The target was a PqqD family protein from the Bacteroidota/Chlorobiota group, possibly a single domain of it.

Target sequence: MMMRQFEVPGYAAVSDTGFVFLGNTGETFNMNELAKEIYEQFKLHKNTDDIFNYVLENYEVDRQTFERDFDDFINRLLSFGLVKEL

Starting nanobody (VHH), numbered sequentially along the chain: QVQLVESGGGLVQPGGSLRLSCAASGFFLSPGAMAWFRQAPGKEREGVSWLGSDYRTTTYVDSVKDRFTISRHNANNTVYLQMNMLKPEDTAIYYCAARERGRKNRPSSEKIYWGQGTQVTVSS

This is the structural model for those sequences.
């Protein structure tokens, strides 16, 4: 099991509604409720196990489906510079 | 922004086949369930086929069962509707729909996204 960790860059501004602004590029993004909650957990320095436990306990999704969706989500966040891997 | 874009509609003779595509973009996380709906002239929009949030469970309205197949290509977030043995009564605008995943402890109030539709006409 790999303990991956991610952090939100200091120049990212996140609103309560899931609006994200990157101060370094001026880019803006909108995140749905689940995406926002995961993003906030990166801001709290939660590891992937903590995030998986939270999502599987609180949302209608099985582990196998979420593992794939999470991998896609992370790759998108990395490509847009919304997170950095530690 | 979230967008669902349908394609693959057209004019086809009875007995023919068409494959509709629904490309989903603007989601940071894949939506939960996806579905195809259709609306014929003068009728209410009706469900045709559903793909469950597990991306495996499929359901069809009886009138299309064994003729239509819903499927998903995971790599590009595209859902398809293969329509075989088409009949004049299948003539309609076909819409793709996607629903965000629901929380376990809340009433179902998840946002539903709709495409703009693609016309399918079955006529000799």
């Amino acid at each position: 099991m790999m303990m991956r960790q991610f952090e939100v860059p200091g120049y990212a501004a996140v609103s309560d509604t899931g609006f994200v602004f990157l101060g370094n590029t001026g880019e803006t993004f909108n995140m749905n409720e689940l995406a926002k909650e995961i993003y906030e957990q990166f801001k709290l320095h939660k590891n992937t196990d903590d995030i998986f436990n939270y999502v599987l306990e609180n949302y209608e999704v099985d582990r196998q489906t979420f593992e794939r969706d999470f991998d896609d989500f992370i790759n998108r966040l990395l490509s847009f510079g919304l997170v950095k891997e530690l | 922004q979230v967008q669902l874009v349908e394609s693959g509609g057209g004019l086809v003779q009875p007995g023919g086949s068409l494959r509709l595509s629904c490309a989903a973009s603007g989601f940071f996380l894949s939506p939960g369930a996806m579905a195809w709906f259709r609306q014929a002239p003068g009728k209410e929009r009706e469900g045709v086929s559903w793909l469950g949030s597990d991306y495996r469970t499929t359901t069809y309205v009886d009138s299309v069962k064994d003729r239509f197949t819903i499927s998903r290509h995971n790599a590009n977030n595209t859902v398809y509707l293969q329509m075989n043995m088409l009949k004049p009564e299948d003539t309609a605008i076909y819409y793709c729909a996607a629903r965000e995943r629901g929380r376990k402890n809340r009433p179902s109030s998840e946002k539903i996204y709709w495409g703009q539709g693609t016309q399918v006409t079955v006529s000799s």

All structures and outcomes here were computed, and the statements about binding reflect predicted interface quality with no experiment behind them.

Step 1 combined R56S in the binder's CDR2 with K104L in CDR3, and predicted binding was reduced relative to the starting design, the initial reference. R56 had formed a salt bridge with target D62. K104 had lain along target E57 through E60, hydrogen bonding to the backbones of target L56 and N58. The variant could not be placed reliably, and either edit might have been responsible. Neither was kept.

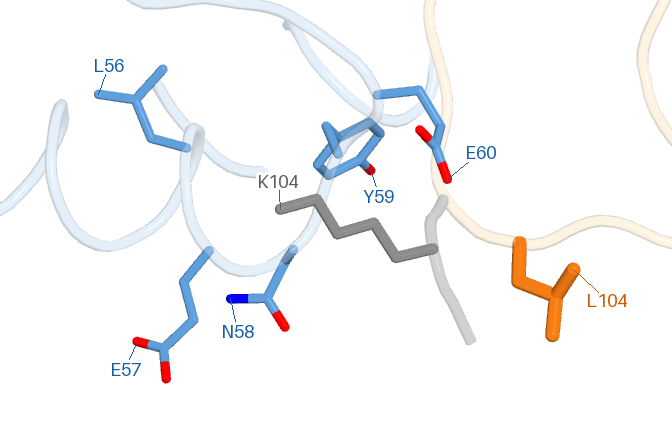
K104L near target L56 through E60, with the variant laid onto the earlier pose, the old side chain in gray, the new one in orange and target residues in blue. Throughout, dashed lines are the polar contacts of just the one model drawn; only those that persist from model to model count as bonds in the text.

Step 2 made F28Q in CDR1 and R101H in CDR3, and predicted binding was essentially unchanged. F28 had covered the target's F29–M31 strand and the hydrophobic F73, L77, F80 and L82, whereas glutamine retained only M31 and F73. H101 gave up the arginine's salt bridge with target D69, but kept target V61 and reached L34. New backbone hydrogen bonds from binder Q1 and L29 to target N30 and N32 may have offset the losses. The reference stayed as it was.

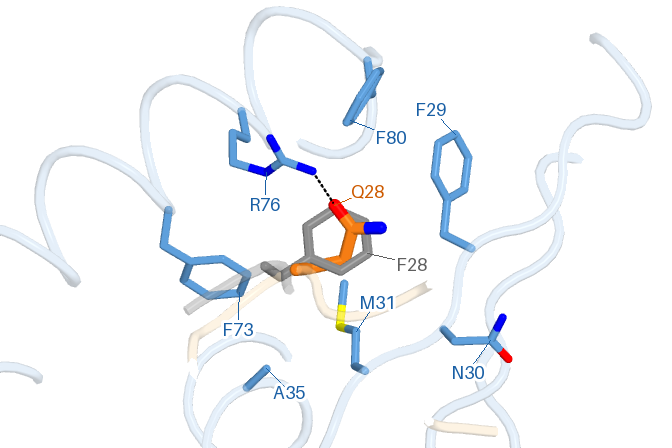
F28Q with target F29, N30, M31, A35, F73, R76 and F80.

Step 3 tried R56K and K104N, giving what was expected to be a weaker binder. Lysine preserved the charge that had paired with target D62, though with a shorter reach, while asparagine removed the charge and much of the length lying along target E57 through E60. No dependable binding mode emerged to separate the two effects, and both edits were dropped.

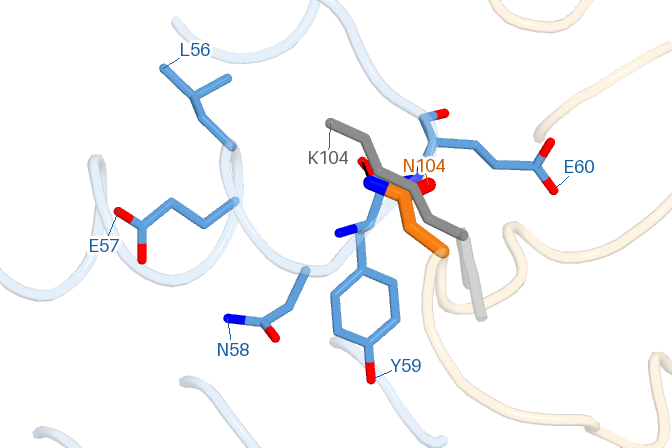
K104N beside target L56 through E60.

Step 4 introduced S30N, Y55I, G102H and R103Y, which together were predicted to diminish binding. In the reference, S30 only grazed target D69, Y55 hydrogen bonded to it, and G102 paired backbones with target E60. R103 formed salt bridges with target E33 and E37, which a neutral tyrosine could not reproduce. That was a plausible cost, but the variant's placement was uncertain and no single edit could be blamed. The set was discarded.

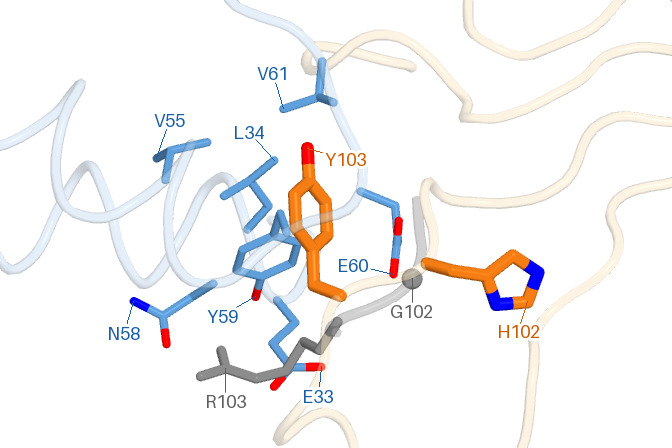
R103Y and G102H near target E33, L34 and N58 through V61, with the variant laid onto the earlier pose.

Step 5 tested K104L alone, and predicted affinity decreased. Leucine could not supply the lysine's side-chain hydrogen bond to the backbone of target L56, and it removed a positive charge near target E57 and E60. With no trustworthy pose, these explanations remained inferences, but the edit was unfavorable by itself in this background and was not adopted.

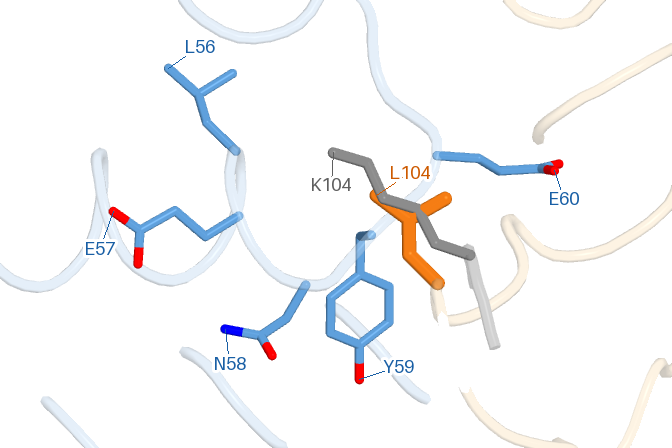
K104L alongside target L56 through E60.

Step 6 brought in F28D, S53N, E100N and G102Q, and the set was expected to reduce affinity. Aspartate put a charge where F28 had met the target's hydrophobic patch, probably a poor match. Of the other replaced residues, S53 had brushed target E60 and T65, E100 had rested against N32, and G102 had bonded to the E60 backbone. The modelled complex was too uncertain to apportion the loss, and the reference was retained.

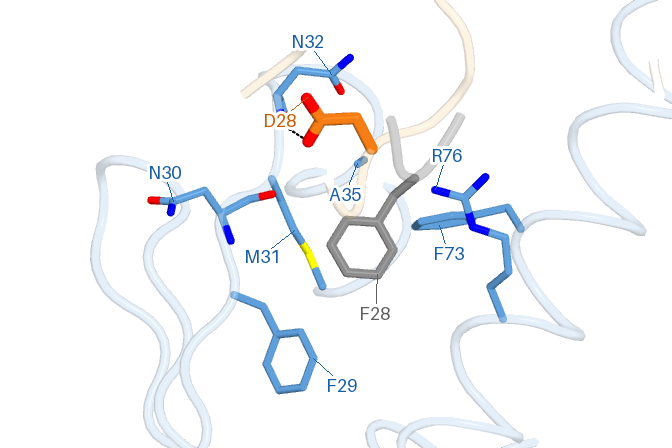
F28D with target F29 through N32, A35, F73 and R76.

Step 7 made Y55W in CDR2, leaving predicted binding about the same. Tryptophan still lay against target T65 and R68 but lost the tyrosine's hydrogen bond to D69, which binder S30 picked up. Binder R56 also lost its salt bridge, and F28 some of its packing. The larger ring apparently offered no net advantage, so Y55 stayed.

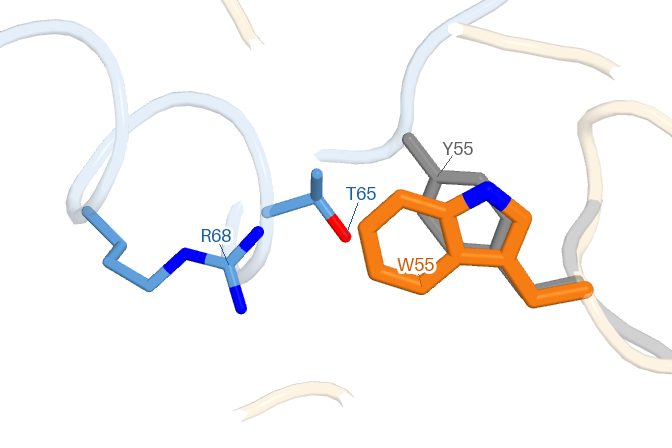
Y55W with target T65 and R68, the old binder laid onto the new pose.

Step 8 reversed a CDR3 charge with R106D, and predicted affinity held roughly steady. The salt bridge to target E33 disappeared, and the aspartate found no lasting partner. In CDR1, binder F27 took over contacts with target F29 and M31 from F28. The bridge seemed dispensable, perhaps because binder R103 also engaged E33. The edit was not taken forward.

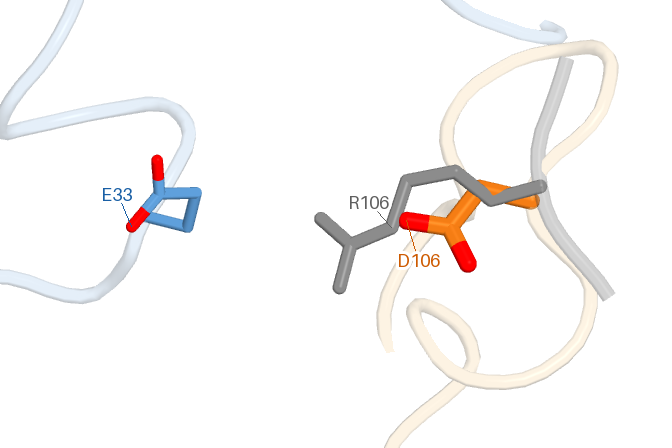
R106D and target E33.

Step 9 tested S30N alone in CDR1, and it was predicted to boost binding. Where serine had only skimmed target D69, asparagine packed against it and hydrogen bonded to D69, D72 and R76. A longer side chain that both donates and accepts hydrogen bonds seemed well suited to this helix face of mixed charge. The result also suggested that the trouble in step 4 had involved the other edits. This variant became the reference.

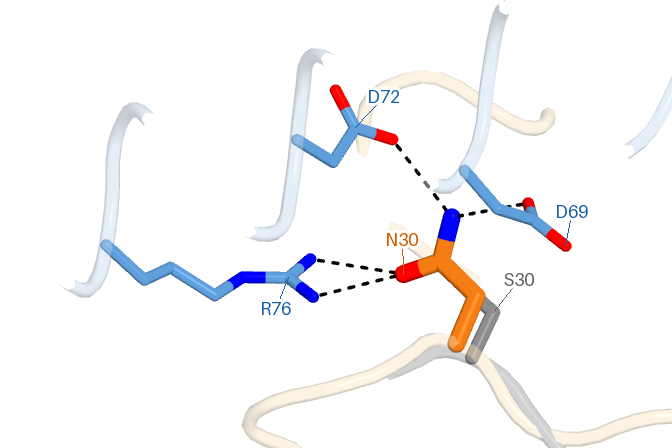
S30N with target D69, D72 and R76.

Step 10 paired L29I with K104A, and predicted binding was sharply reduced. Binder L29 had nestled against target L34, D69 and F73, where isoleucine's branch close to the backbone might have fitted poorly. Alanine removed nearly all of the side chain that had run along target E57 through E60. The binder found no convincing position, leaving each edit's share unknown, and both were rejected.

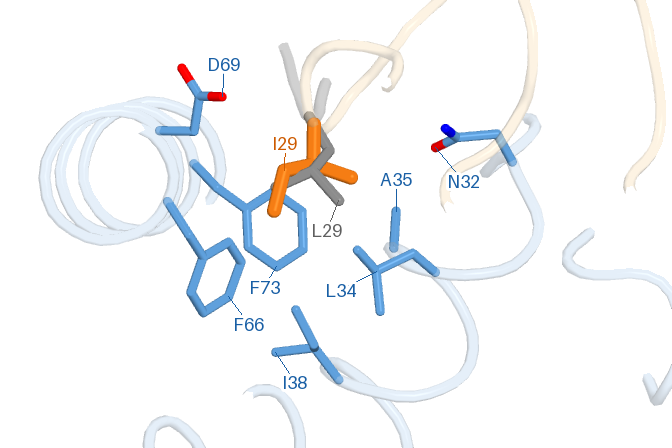
L29I among target N32, L34, A35, I38, F66, D69 and F73.

Step 11 made F28I, and predicted affinity increased. Isoleucine kept contact with target F29, M31, F73 and L77, along with the backbone hydrogen bond to R76, while giving up target N30, F80 and L82. Neighboring binder L29 now reached target A35. A compact hydrophobic side chain may have let CDR1 settle better, even though it covered less of the patch. F28I joined S30N in the reference.

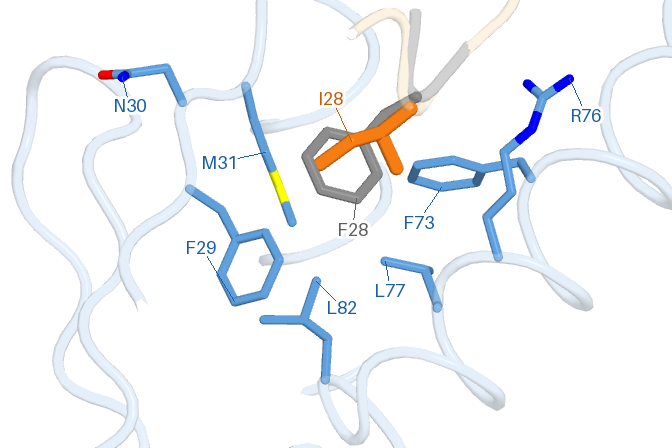
F28I with target F29, N30, M31, F73, R76, L77 and L82.

Step 12 combined R101K and K111P in CDR3, and the variant was expected to be a stronger binder. Lysine preserved the salt bridge to target D69 and the contact with V61, and added packing on L34, F66 and D69. Its slim chain seemed to suit a hydrophobic recess with an acid at the rim. Binder D54 gained contacts with target D62 and T65, while Y55 let go of D69 and I28 of L77. Position 111 had no stable target contact before or after, but an effect of proline on loop shape could not be excluded. Both edits were carried forward.

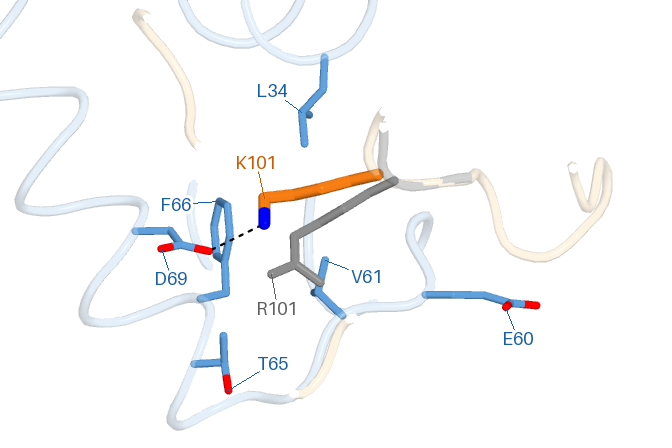
R101K with target L34, E60, V61, T65, F66 and D69.

Step 13 tried R56Y, which was predicted to diminish binding. The salt bridge with target D62 gave way to a glancing contact, and binder D54 also lost its packing there. New hydrogen bonds from binder Y55 to target D69 and from E100 to target N32 apparently did not compensate. This pointed to a preference for positive charge opposite D62, and R56 remained.

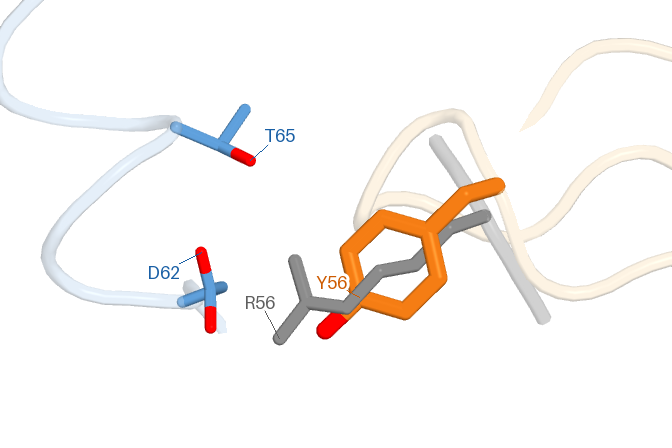
R56Y near target D62 and T65.

Step 14 made N30L, E100D, K101R and R106D, and predicted affinity decreased substantially. Leucine could not form the hydrogen bonds that binder N30 had made to target D69, D72 and R76, and the backbones of binder F27 and I28 also released R76. R101 kept the D69 salt bridge but lost target F66. D100 gained a hydrogen bond to target N32, and D106 gave up E33. The loss of the CDR1 hydrogen bonds was a likely contributor, though it was not isolated. None of the edits was kept.

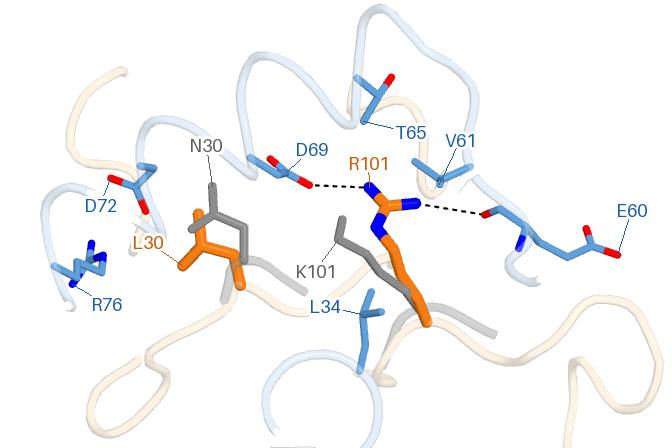
K101R and N30L with target L34, E60, V61, T65, D69, D72 and R76.

Step 15 tested K101V, which was expected to give a much weaker binder. Valine touched target L34 and Y59 but lost V61, F66 and the salt bridge to D69. Hydrogen bonds from binder F27 to target R76 and from binder N30 to D72 went too. Since histidine had been tolerated without the salt bridge in step 2, in a different background, lost reach probably mattered along with lost charge. K101 stayed.

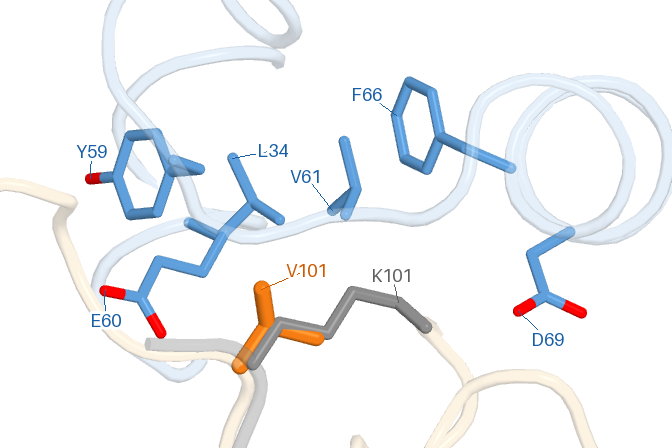
K101V with target L34, Y59, E60, V61, F66 and D69.

Step 16 introduced G102R, K104L, R106D and I112T, and predicted binding was improved. R102 kept the backbone pairing with target E60 and added packing and a salt bridge to it. L104 retained the backbone bond to target N58 and packed on N58, Y59 and E60, but lost L56 and E57. D106 gave up the bridge to target E33, and position 112 stayed off the interface. K104L had been unfavorable alone in step 5, so R102 may have made up for the lost charge near E60, although no variant isolated this. All four edits entered the reference.

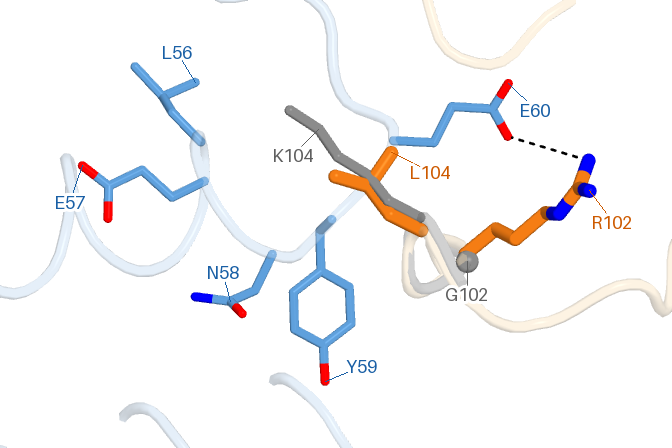
K104L and G102R beside target L56 through E60.

That variant was the best overall, carrying F28I, S30N, R101K, G102R, K104L, R106D, K111P and I112T. It had a confidently modelled interface and was expected to be a much stronger binder than the starting design.

Final sequence: QVQLVESGGGLVQPGGSLRLSCAASGFILNPGAMAWFRQAPGKEREGVSWLGSDYRTTTYVDSVKDRFTISRHNANNTVYLQMNMLKPEDTAIYYCAAREKRRLNDPSSEPTYWGQGTQVTVSS

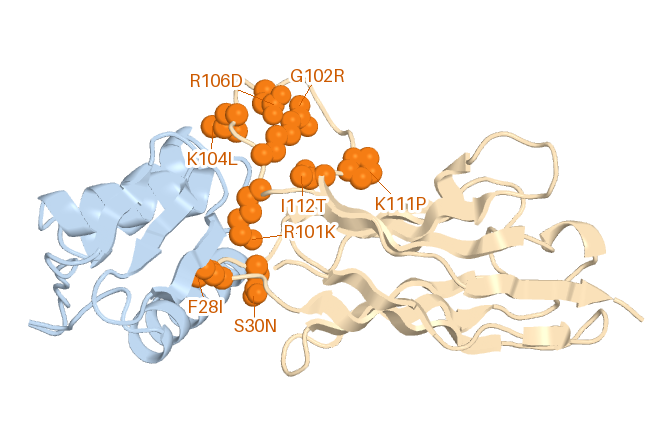
The whole final complex, with the target in pale blue, the binder in pale orange and the side chains that differ from the start as orange spheres.

The predictions favored a binder that met the target's hydrophobic patch with CDR1 and its acidic residues with positive charges from CDR2 and CDR3. In CDR1, they preferred isoleucine at 28 against target F29 and F73, and asparagine at 30 to hydrogen bond with target D69, D72 and R76. Leucine at 29 stayed against target L34, A35 and F73, but was never varied alone.

Elsewhere they favored arginine at binder position 56 for target D62 and a long, slim, positive side chain at 101, with lysine reaching past target L34, V61 and F66 to D69. The best design also had arginines at 102 and 103, facing target E60 and the E33/E37 pair, and backbone hydrogen bonds from 102 and 104 to target E60 and N58. The salt bridge from binder position 106 appeared optional.

The clearest things to avoid were a short hydrophobic residue at binder position 101 and tyrosine in place of R56. Aspartate at 28, leucine at 30 and tyrosine at 103 were suspect, though tested only alongside other edits. Replacing K104 was favored only in the design that also carried R102, so the predictions argued for keeping a positive charge near target E60.